# Mutating a minibinder against a DUF2591 family protein

The target is a DUF2591 family protein from the Klebsiella/Raoultella group.

Target sequence: MTIYDLSEFDINKRLANLLGLEVQEIDNTRSTGMTAWYHHHFPHTVWVTDRETPWRQFCATRTWEDIGPTITRLQISLSPESHDGREGTENSERWMANVYYSGGEEFTTQYVERPELAASLAALIALSGTEFIK

Starting binder: SREEERKMFEEMLKQNEKLIAENPGSAEGEEYKKDYKAVKSAFEIFEEKGVSMEYAFFLYRLQ

Predicted complex (target, then binder):
Amino acid sequence: MTIYDLSEFDINKRLANLLGLEVQEIDNTRSTGMTAWYHHHFPHTVWVTDRETPWRQFCATRTWEDIGPTITRLQISLSPESHDGREGTENSERWMANVYYSGGEEFTTQYVERPELAASLAALIALSGTEFIK
Amino acid sequence: SREEERKMFEEMLKQNEKLIAENPGSAEGEEYKKDYKAVKSAFEIFEEKGVSMEYAFFLYRLQ
Repeated sequence: MTIYDLSEFDINKRLANLLGLEVQEIDNTRSTGMTAWYHHHFPHTVWVTDRETPWRQFCATRTWEDIGPTITRLQISLSPESHDGREGTENSERWMANVYYSGGEEFTTQYVERPELAASLAALIALSGTEFIK
Repeated sequence: SREEERKMFEEMLKQNEKLIAENPGSAEGEEYKKDYKAVKSAFEIFEEKGVSMEYAFFLYRLQ
């Protein structure tokens, strides 16, 4: 299993734990009615606290607020998939991330659908320090 | 805004009432009654603690 087999929920949960945050999971995948309607975009979420602030949703795979400090700490680089954008060609929205970690090891992600996701995958590898995805 | 979230809670409760009325004596109706109670409890937290709608649902789920 690779990091690309993980759900966004799993990525966010693992990152929150690796960052030393206190974690709660809220699972609305079996909710019904209007609760299901309200949560339909994100039915399974990670919430965090550093014990001095109120709980908040943590979604590093989608928000700069949640991944940005980690990008800075780990010096993660982000690169868009290049398109030679001659007329009528839209740029790809896909991104990859690169990080150096643990004694000079290097990891580069595949191109994925958002830069926050790419950065989160790179951060996960850099912080795990395990046989996690190999 | 807080007023927009209050209106959304109120609309959710109205829709739950409609779903309950449309499904009398059924398993679906009983699930909608449970959902009505959940939304109502989150709304009470929203009003009592002055928190956002999303946080009210979070607090409801923690207990």

All structures and binding effects here are computational predictions; none comes from a laboratory measurement.

## Round 1: Ser54, Tyr58 and Ala62

The binder's third helix takes serine in place of Glu54, tyrosine in place of Phe58 and alanine in place of Leu62. Glu54 lies against target Trp47, Leu62 meets target Gln24, and Phe58 touches both of those plus target Ile26 and Trp55.

Predicted binding is far weaker, with no reliable placement of the binder. Shortening two side chains while adding a hydroxyl to a largely nonpolar contact may spoil the packing.

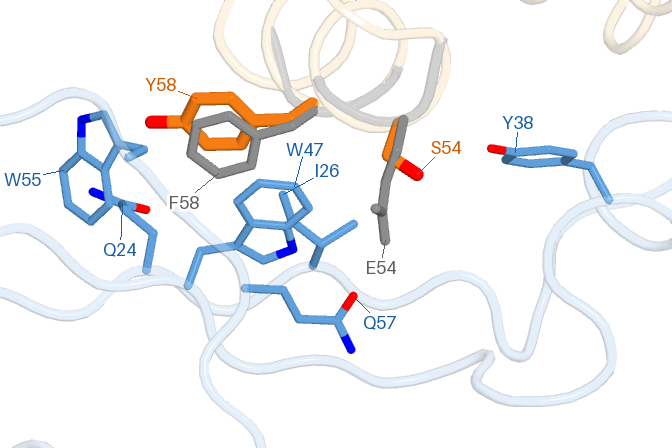
Tyr58 and Ser54, overlaid on the earlier design's pose near target Ile26, Trp47 and Trp55, with old side chains gray, new ones orange and target residues blue. Only one of the repeated predictions is pictured each time, with dashes for its possible hydrogen bonds; only those that persist from model to model count as bonds in the text.

## Round 2: Tyr62

This round puts tyrosine in place of Leu62, which rests on target Gln24 near the end of the binder's third helix.

The calculation strongly disfavors it and finds no convincing complex. As the only mutation, tyrosine is responsible, perhaps because its long, rigid ring fits poorly where leucine sits.

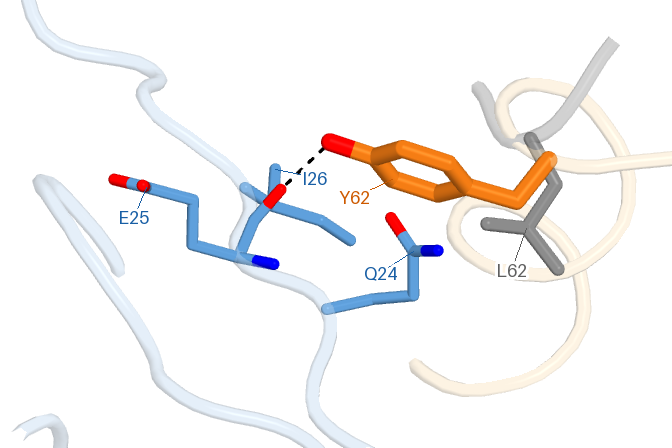
Tyrosine in place of Leu62, beside target Gln24, Glu25 and Ile26.

## Round 3: Arg31, Thr54 and Thr55

Arginine goes in place of Glu31, a second-helix residue that grazes target Thr32. Threonine goes in place of both Glu54, on target Trp47, and Tyr55, on target Trp47 and Trp55.

The variant comes out far behind in the prediction, its position uncertain. Threonine covers much less of a tryptophan than tyrosine can, and its branching suits helices poorly, although the charge reversal could also matter.

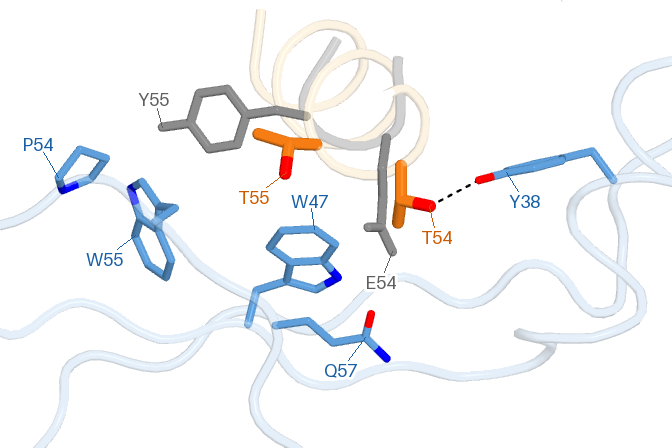
Threonines at binder positions 54 and 55, with target Trp47 and Trp55.

## Round 4: Arg57, Tyr58 and Met61

The mutations are arginine in place of Phe57, tyrosine in place of Phe58 and methionine in place of Arg61. Phe57 contacts target Tyr38 and His39, and Phe58 contacts target Gln24, Ile26, Trp47 and Trp55. Arg61 lies on target Ile26 and hydrogen-bonds to target Asn28 and the Asp27 backbone.

Together they are expected to hurt badly, and no dependable binding geometry emerges. Making both phenylalanines more polar may raise the cost of burying this helix face.

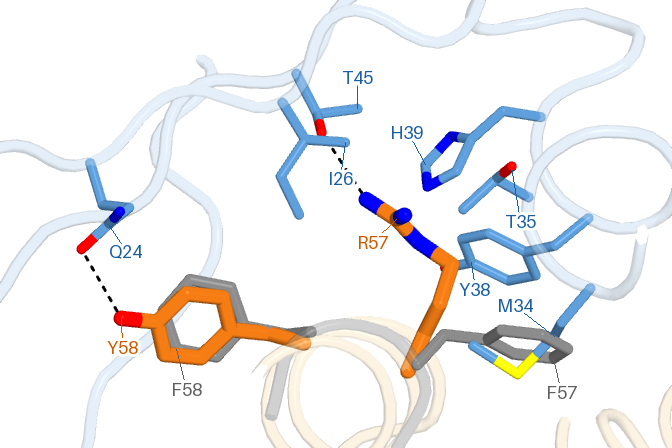
Arg57 and Tyr58 on the binder, with target Ile26, Tyr38 and His39.

## Round 5: Leu8

The first helix gets leucine in place of Met8, which leans on target Tyr38.

The mutation is predicted to be beneficial and joins the working design. Leu8 touches target Trp37 as well as Tyr38. Leucine is less flexible than methionine and forms helices readily, so it may offer these rings a steadier nonpolar surface.

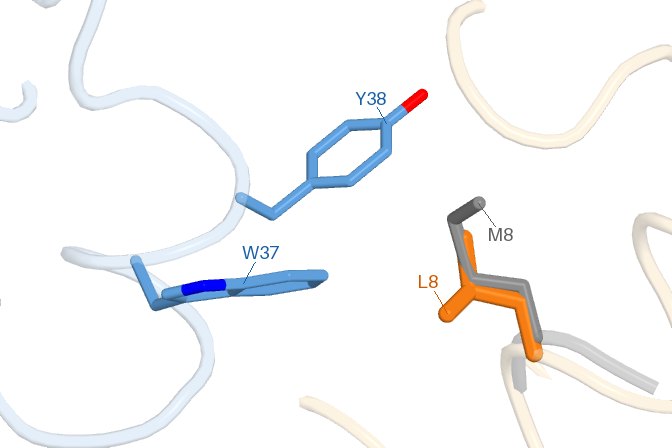
Leucine in place of Met8, next to target Trp37 and Tyr38.

## Round 6: Ile53, Asn54 and Asp61

Next come isoleucine in place of Met53, asparagine in place of Glu54 and aspartate in place of Arg61. The original residues touch target Tyr38, Trp47 and Ile26 respectively, and Arg61 also hydrogen-bonds to target Asp27 and Asn28.

This set is heavily disfavored by the calculation, which cannot settle on a binding mode. All three replacements have less reach, so packing may suffer, but their effects cannot be separated.

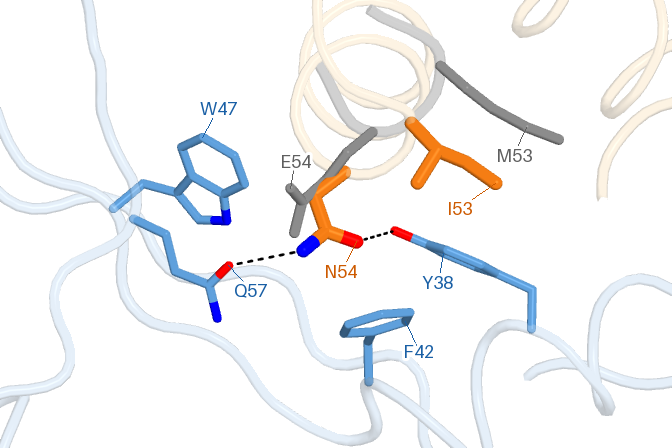
Asn54 and Ile53 on the binder, near target Tyr38, Phe42 and Trp47.

## Round 7: Ile8, Val31 and Asp58

This variant has isoleucine in place of Leu8, valine in place of Glu31 and aspartate in place of Phe58. Leu8 sits on target Trp37 and Tyr38, Glu31 skims target Thr32, and Phe58 spans target Gln24, Ile26, Trp47 and Trp55.

Predicted binding weakens sharply, leaving no trustworthy contacts to inspect. Asp58 is a natural suspect, since it brings a small, charged group to a mostly hydrophobic patch.

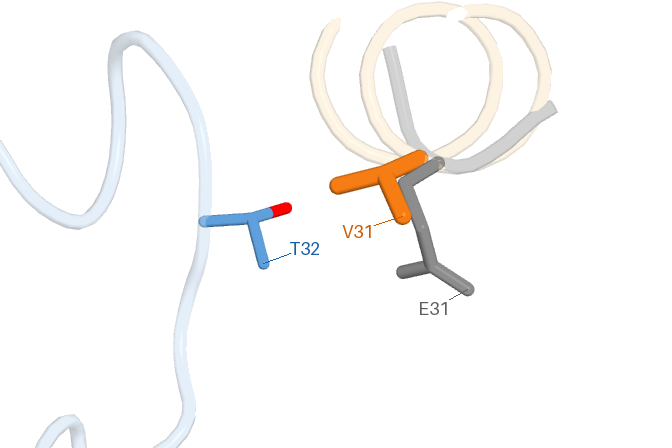
Valine in place of Glu31, overlaid on the earlier design's pose beside target Thr32.

## Round 8: Pro8, Glu38 and Gly54

Proline goes in place of Leu8, glutamate in place of Ala38 and glycine in place of Glu54. Leu8 contacts target Trp37 and Tyr38, Ala38 on the second helix just reaches target Thr35, and Glu54 contacts target Trp47.

The trio is predicted to be highly deleterious, with no well-defined complex. Proline interrupts helical hydrogen bonding and glycine loosens a helix, so the binder's own fold may suffer.

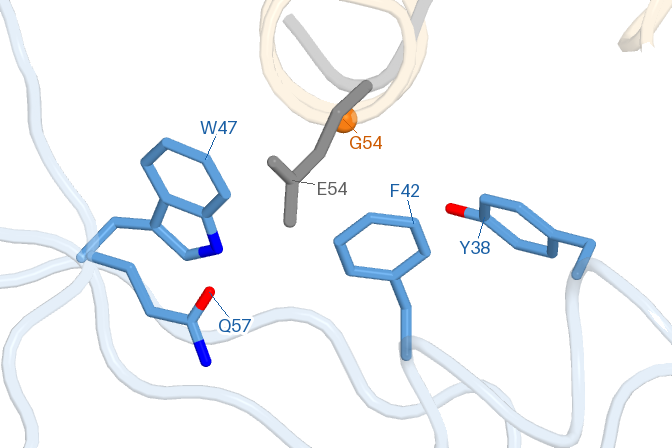
Glycine in place of Glu54, near target Tyr38, Trp47 and Gln57.

## Round 9: Tyr35, Phe39 and Ser53

Here the binder carries tyrosine in place of Asp35, phenylalanine in place of Val39 and serine in place of Met53. Asp35, on the second helix, touches target Gly33 and hydrogen-bonds to target Thr35 and to the backbone at Met34 and Thr35. Val39 brushes those last two residues, and Met53 meets target Tyr38.

The design falls far behind in the prediction and has no credible docking position. Aspartate is well suited to accepting backbone hydrogen bonds at the start of a helix, where target Met34 lies. Tyrosine probably cannot copy that, and two new rings may crowd the site.

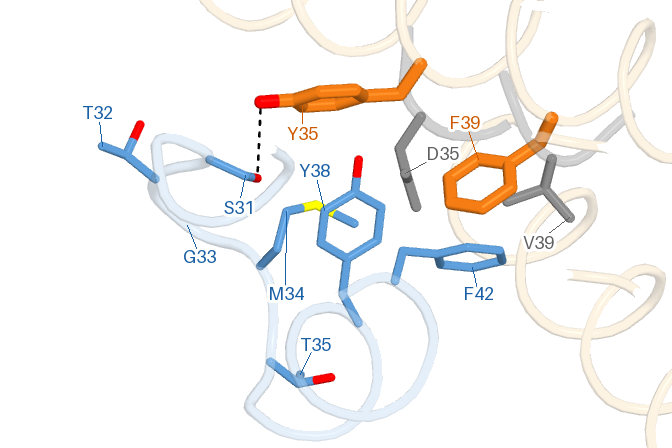
Tyr35 and Phe39 on the binder, with target Gly33, Met34 and Thr35.

## Round 10: Glu16

The single mutation is glutamate in place of Asn16, a first-helix residue lying against target Met34.

It is expected to hurt considerably. Glu16 touches target Gly33 and Met34 and hydrogen-bonds to the Met34 backbone, while the binder's Glu31 gains a backbone hydrogen bond with target Thr32. However, Met12 loses target Trp37 and Asp35 loses target Gly33. The new bonds may come at the expense of nearby packing, though these shifts do not clearly explain so large a drop.

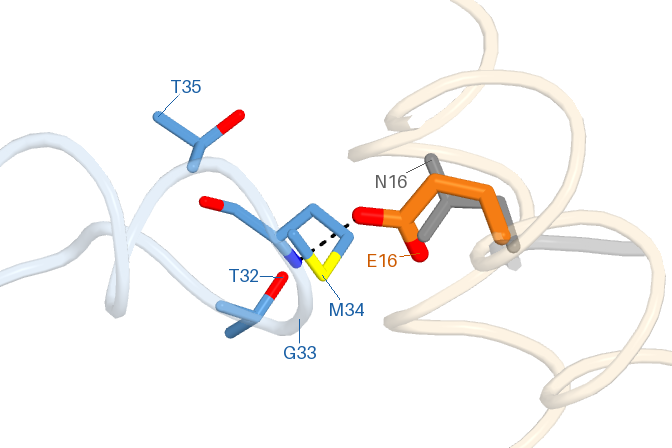
Glutamate in place of Asn16, beside target Gly33, Met34 and Thr35.

## Round 11: Val35, Tyr54 and Ile62

This round tries valine in place of Asp35, tyrosine in place of Glu54 and isoleucine in place of Leu62. Asp35 hydrogen-bonds to target Met34 and Thr35, while Glu54 and Leu62 rest on target Trp47 and Gln24 respectively.

The calculation disfavors the combination by a wide margin and places the binder unreliably. Valine's side chain cannot accept hydrogen bonds, which offers one likely reason.

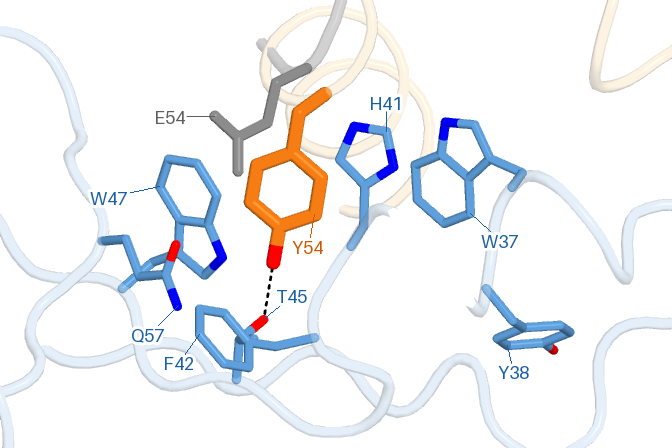
Tyrosine in place of Glu54, among target Tyr38, Phe42 and Trp47.

## Round 12: Asp31

Aspartate goes in place of Glu31, which has only a glancing contact with target Thr32.

The mutation is predicted to be neutral and is not kept. Asp31 rests against target Thr32 and forms a backbone hydrogen bond with it. Keeping the same charge at a peripheral position apparently changes little, despite the closer contact.

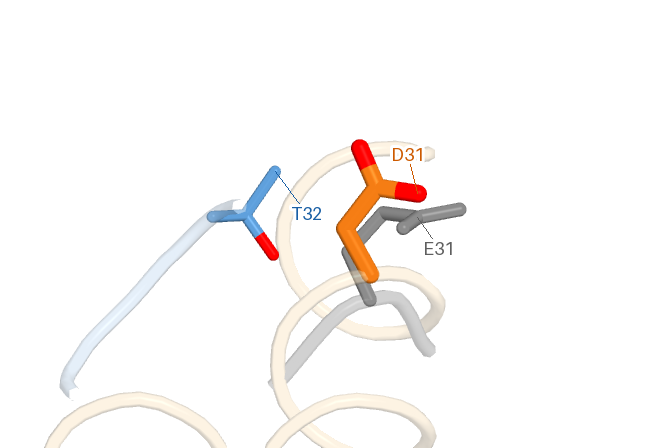
Aspartate in place of Glu31, next to target Thr32.

## Round 13: Tyr35, Leu55 and Trp57

The binder receives tyrosine in place of Asp35, leucine in place of Tyr55 and tryptophan in place of Phe57. Asp35 bonds to target Met34 and Thr35, Tyr55 lies on target Trp47 and Trp55, and Phe57 meets target Tyr38 and His39.

Predicted binding is much weaker, and the arrangement of the chains is unresolved. Losing the aspartate's hydrogen bonds could again be the cause, as could reshaping two aromatic contacts.

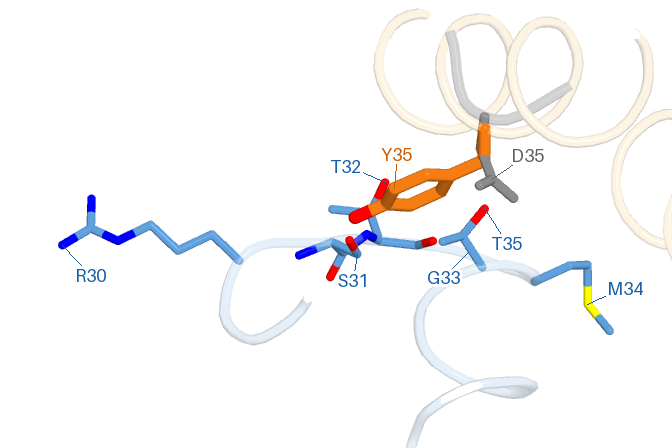
Tyrosine in place of Asp35, overlaid on the earlier design's pose near target Gly33, Met34 and Thr35.

## Round 14: Glu16, Val42 and Ile53

Glutamate in place of Asn16 is combined with valine in place of Ala42 and isoleucine in place of Met53. Asn16 touches target Met34 and Met53 touches target Tyr38; Ala42, on the second helix, makes no lasting target contact.

This variant comes out well behind in the prediction, without a dependable complex. Glu16 alone is already disfavored in this background, and two side chains that branch close to the backbone may also strain the helices.

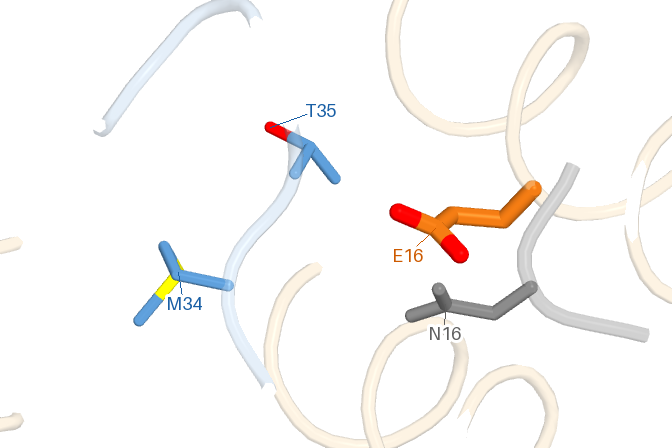
Glutamate in place of Asn16, with target Met34 and Thr35.

## Round 15: Glu16, Asp31 and Asp61

The mutations are glutamate in place of Asn16, aspartate in place of Glu31 and aspartate in place of Arg61. Asn16 contacts target Met34, Glu31 grazes target Thr32, and Arg61 lies on target Ile26 while hydrogen-bonding to target Asp27 and Asn28.

The combination is favored by the calculation, and all three mutations enter the working design. Glu16 touches target Gly33 and Met34 and bonds to the Met34 backbone. Asp31 rests on target Thr32, and Asp61 keeps the contact with target Ile26 but loses arginine's hydrogen bonds. Elsewhere, Asp35 gains packing against target Thr35, and Phe57 loses target His39.

Since Glu16 alone is predicted to hurt and Asp31 alone to be neutral, the effects appear to depend on context. The binder may sit a little differently, but the contacts do not fully explain the gain, and no one mutation can take credit.

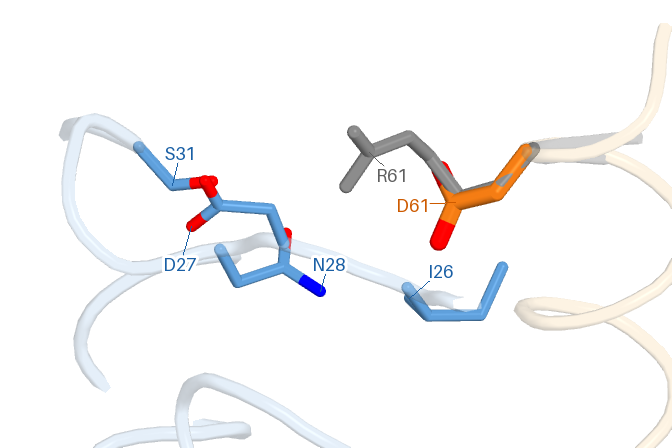
Aspartate in place of Arg61, near target Ile26, Asp27 and Asn28.

## Round 16: Asn35, Val53 and Gln54

Asparagine goes in place of Asp35, valine in place of Met53 and glutamine in place of Glu54. Asp35 touches target Gly33 and bonds to target Met34 and Thr35; Met53 and Glu54 contact target Tyr38 and Trp47 respectively.

These mutations are predicted to be strongly deleterious, yielding no reliable interface. The two amides preserve shape but remove charge, so the acids may matter, unless valine's shorter reach is to blame.

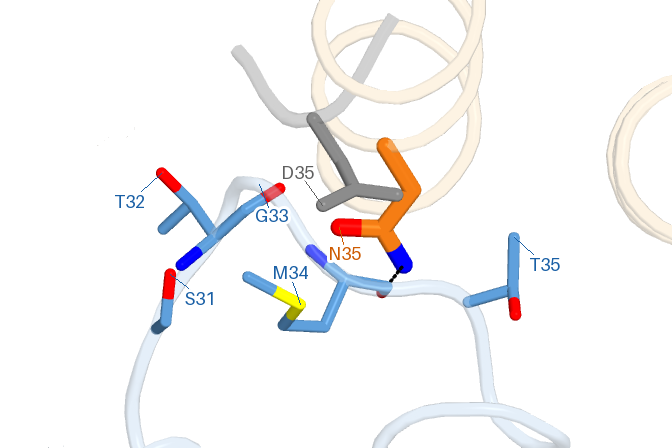
Asparagine in place of Asp35, beside target Gly33, Met34 and Thr35.

## Round 17: Tyr54, Phe55 and Gln62

The third helix takes tyrosine in place of Glu54, phenylalanine in place of Tyr55 and glutamine in place of Leu62. Glu54 and Tyr55 both touch target Trp47, and Tyr55 also contacts target Trp55 and, in this working design, hydrogen-bonds to its backbone. Leu62 meets target Gln24.

The set is expected to hurt a great deal, and the binder's placement is doubtful. Phenylalanine lacks tyrosine's hydrogen-bonding hydroxyl, and a new ring next door could add crowding.

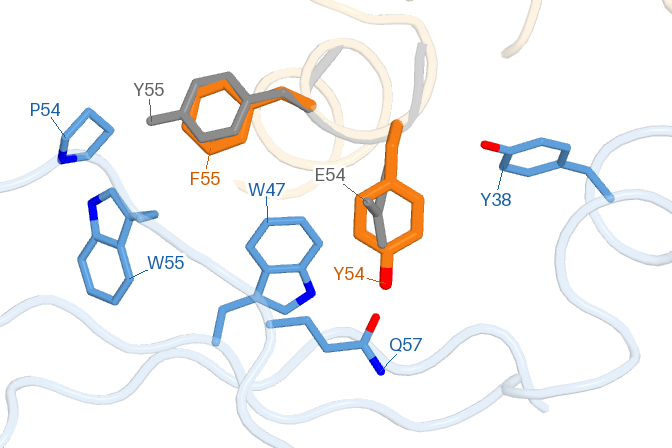
Tyr54 and Phe55, overlaid on the earlier design's pose with target Tyr38, Trp47 and Trp55.

## Round 18: Trp53, His55 and His58

This round puts tryptophan in place of Met53 and histidine in place of both Tyr55 and Phe58. Met53 contacts target Tyr38, both rings lie on target Trp47 and Trp55, and Phe58 also reaches target Ile26.

Predicted binding drops steeply, with no convincing fit. Histidine is smaller and more polar than either original ring, so it probably covers the target's tryptophans less well, while Trp53 may be too bulky.

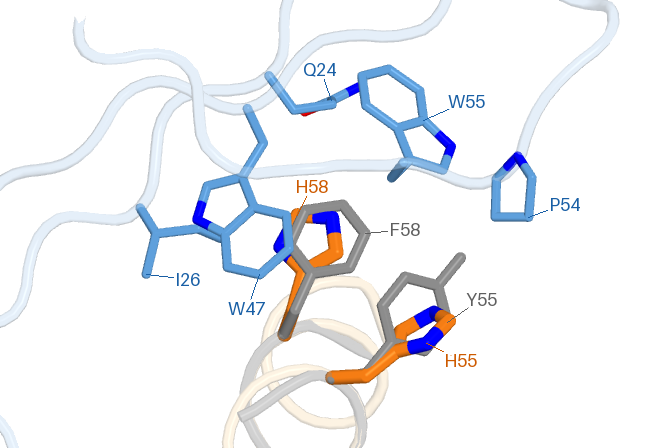
His58 and His55, overlaid on the earlier design's pose near target Ile26, Trp47 and Trp55.

## The resulting design

The best design is that of round 15, carrying Leu8, Glu16, Asp31 and Asp61. It comes out ahead of the starting binder in the prediction, and its interface is modelled with confidence.

Final binder: SREEERKLFEEMLKQEEKLIAENPGSAEGEDYKKDYKAVKSAFEIFEEKGVSMEYAFFLYDLQ

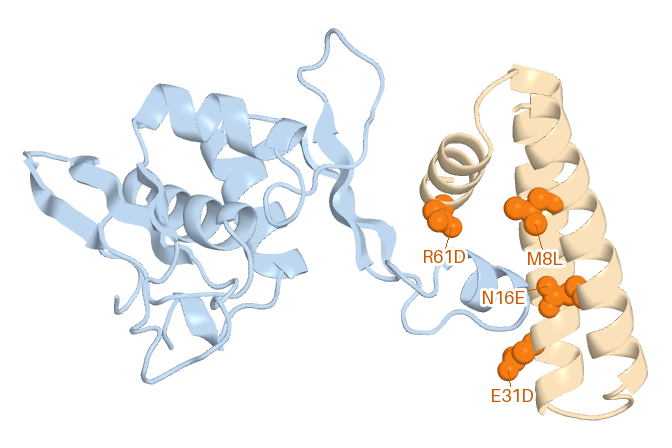
The whole final complex, with the target pale blue, the binder pale orange and side chains that differ from the start as orange spheres.

## What this target wants from a binder

The predictions favor nonpolar side chains along the target helix bearing Met34, Trp37 and Tyr38. The binder's Met12 touches all three, Gln15 adds contact with target Met34, and Met53 and Phe57 cover target Tyr38. Leucine is preferred to methionine at binder position 8, where it ends up against target Trp37.

At the start of that helix, the models favor a compact hydrogen-bond acceptor, Asp35, directed at target Met34 and Thr35, with the binder's Tyr32 against target Gly33. Glu16 adds a backbone bond there, but is favored only in the design that also has Asp31 and Asp61.

Over target Ile26, Trp47 and Trp55, the predictions favor keeping the binder's aromatic pair, Tyr55 and Phe58, flanked by Glu54 and Leu62. Arg61's hydrogen bonds appear dispensable in the final combination.

The calculations argue against tyrosine at binder position 62, Glu16 on its own, and combinations that replace Asp35, Met53, Glu54 or the third helix's aromatic residues. That last warning rests on mutations made in groups, so it does not show that each of those residues is irreplaceable.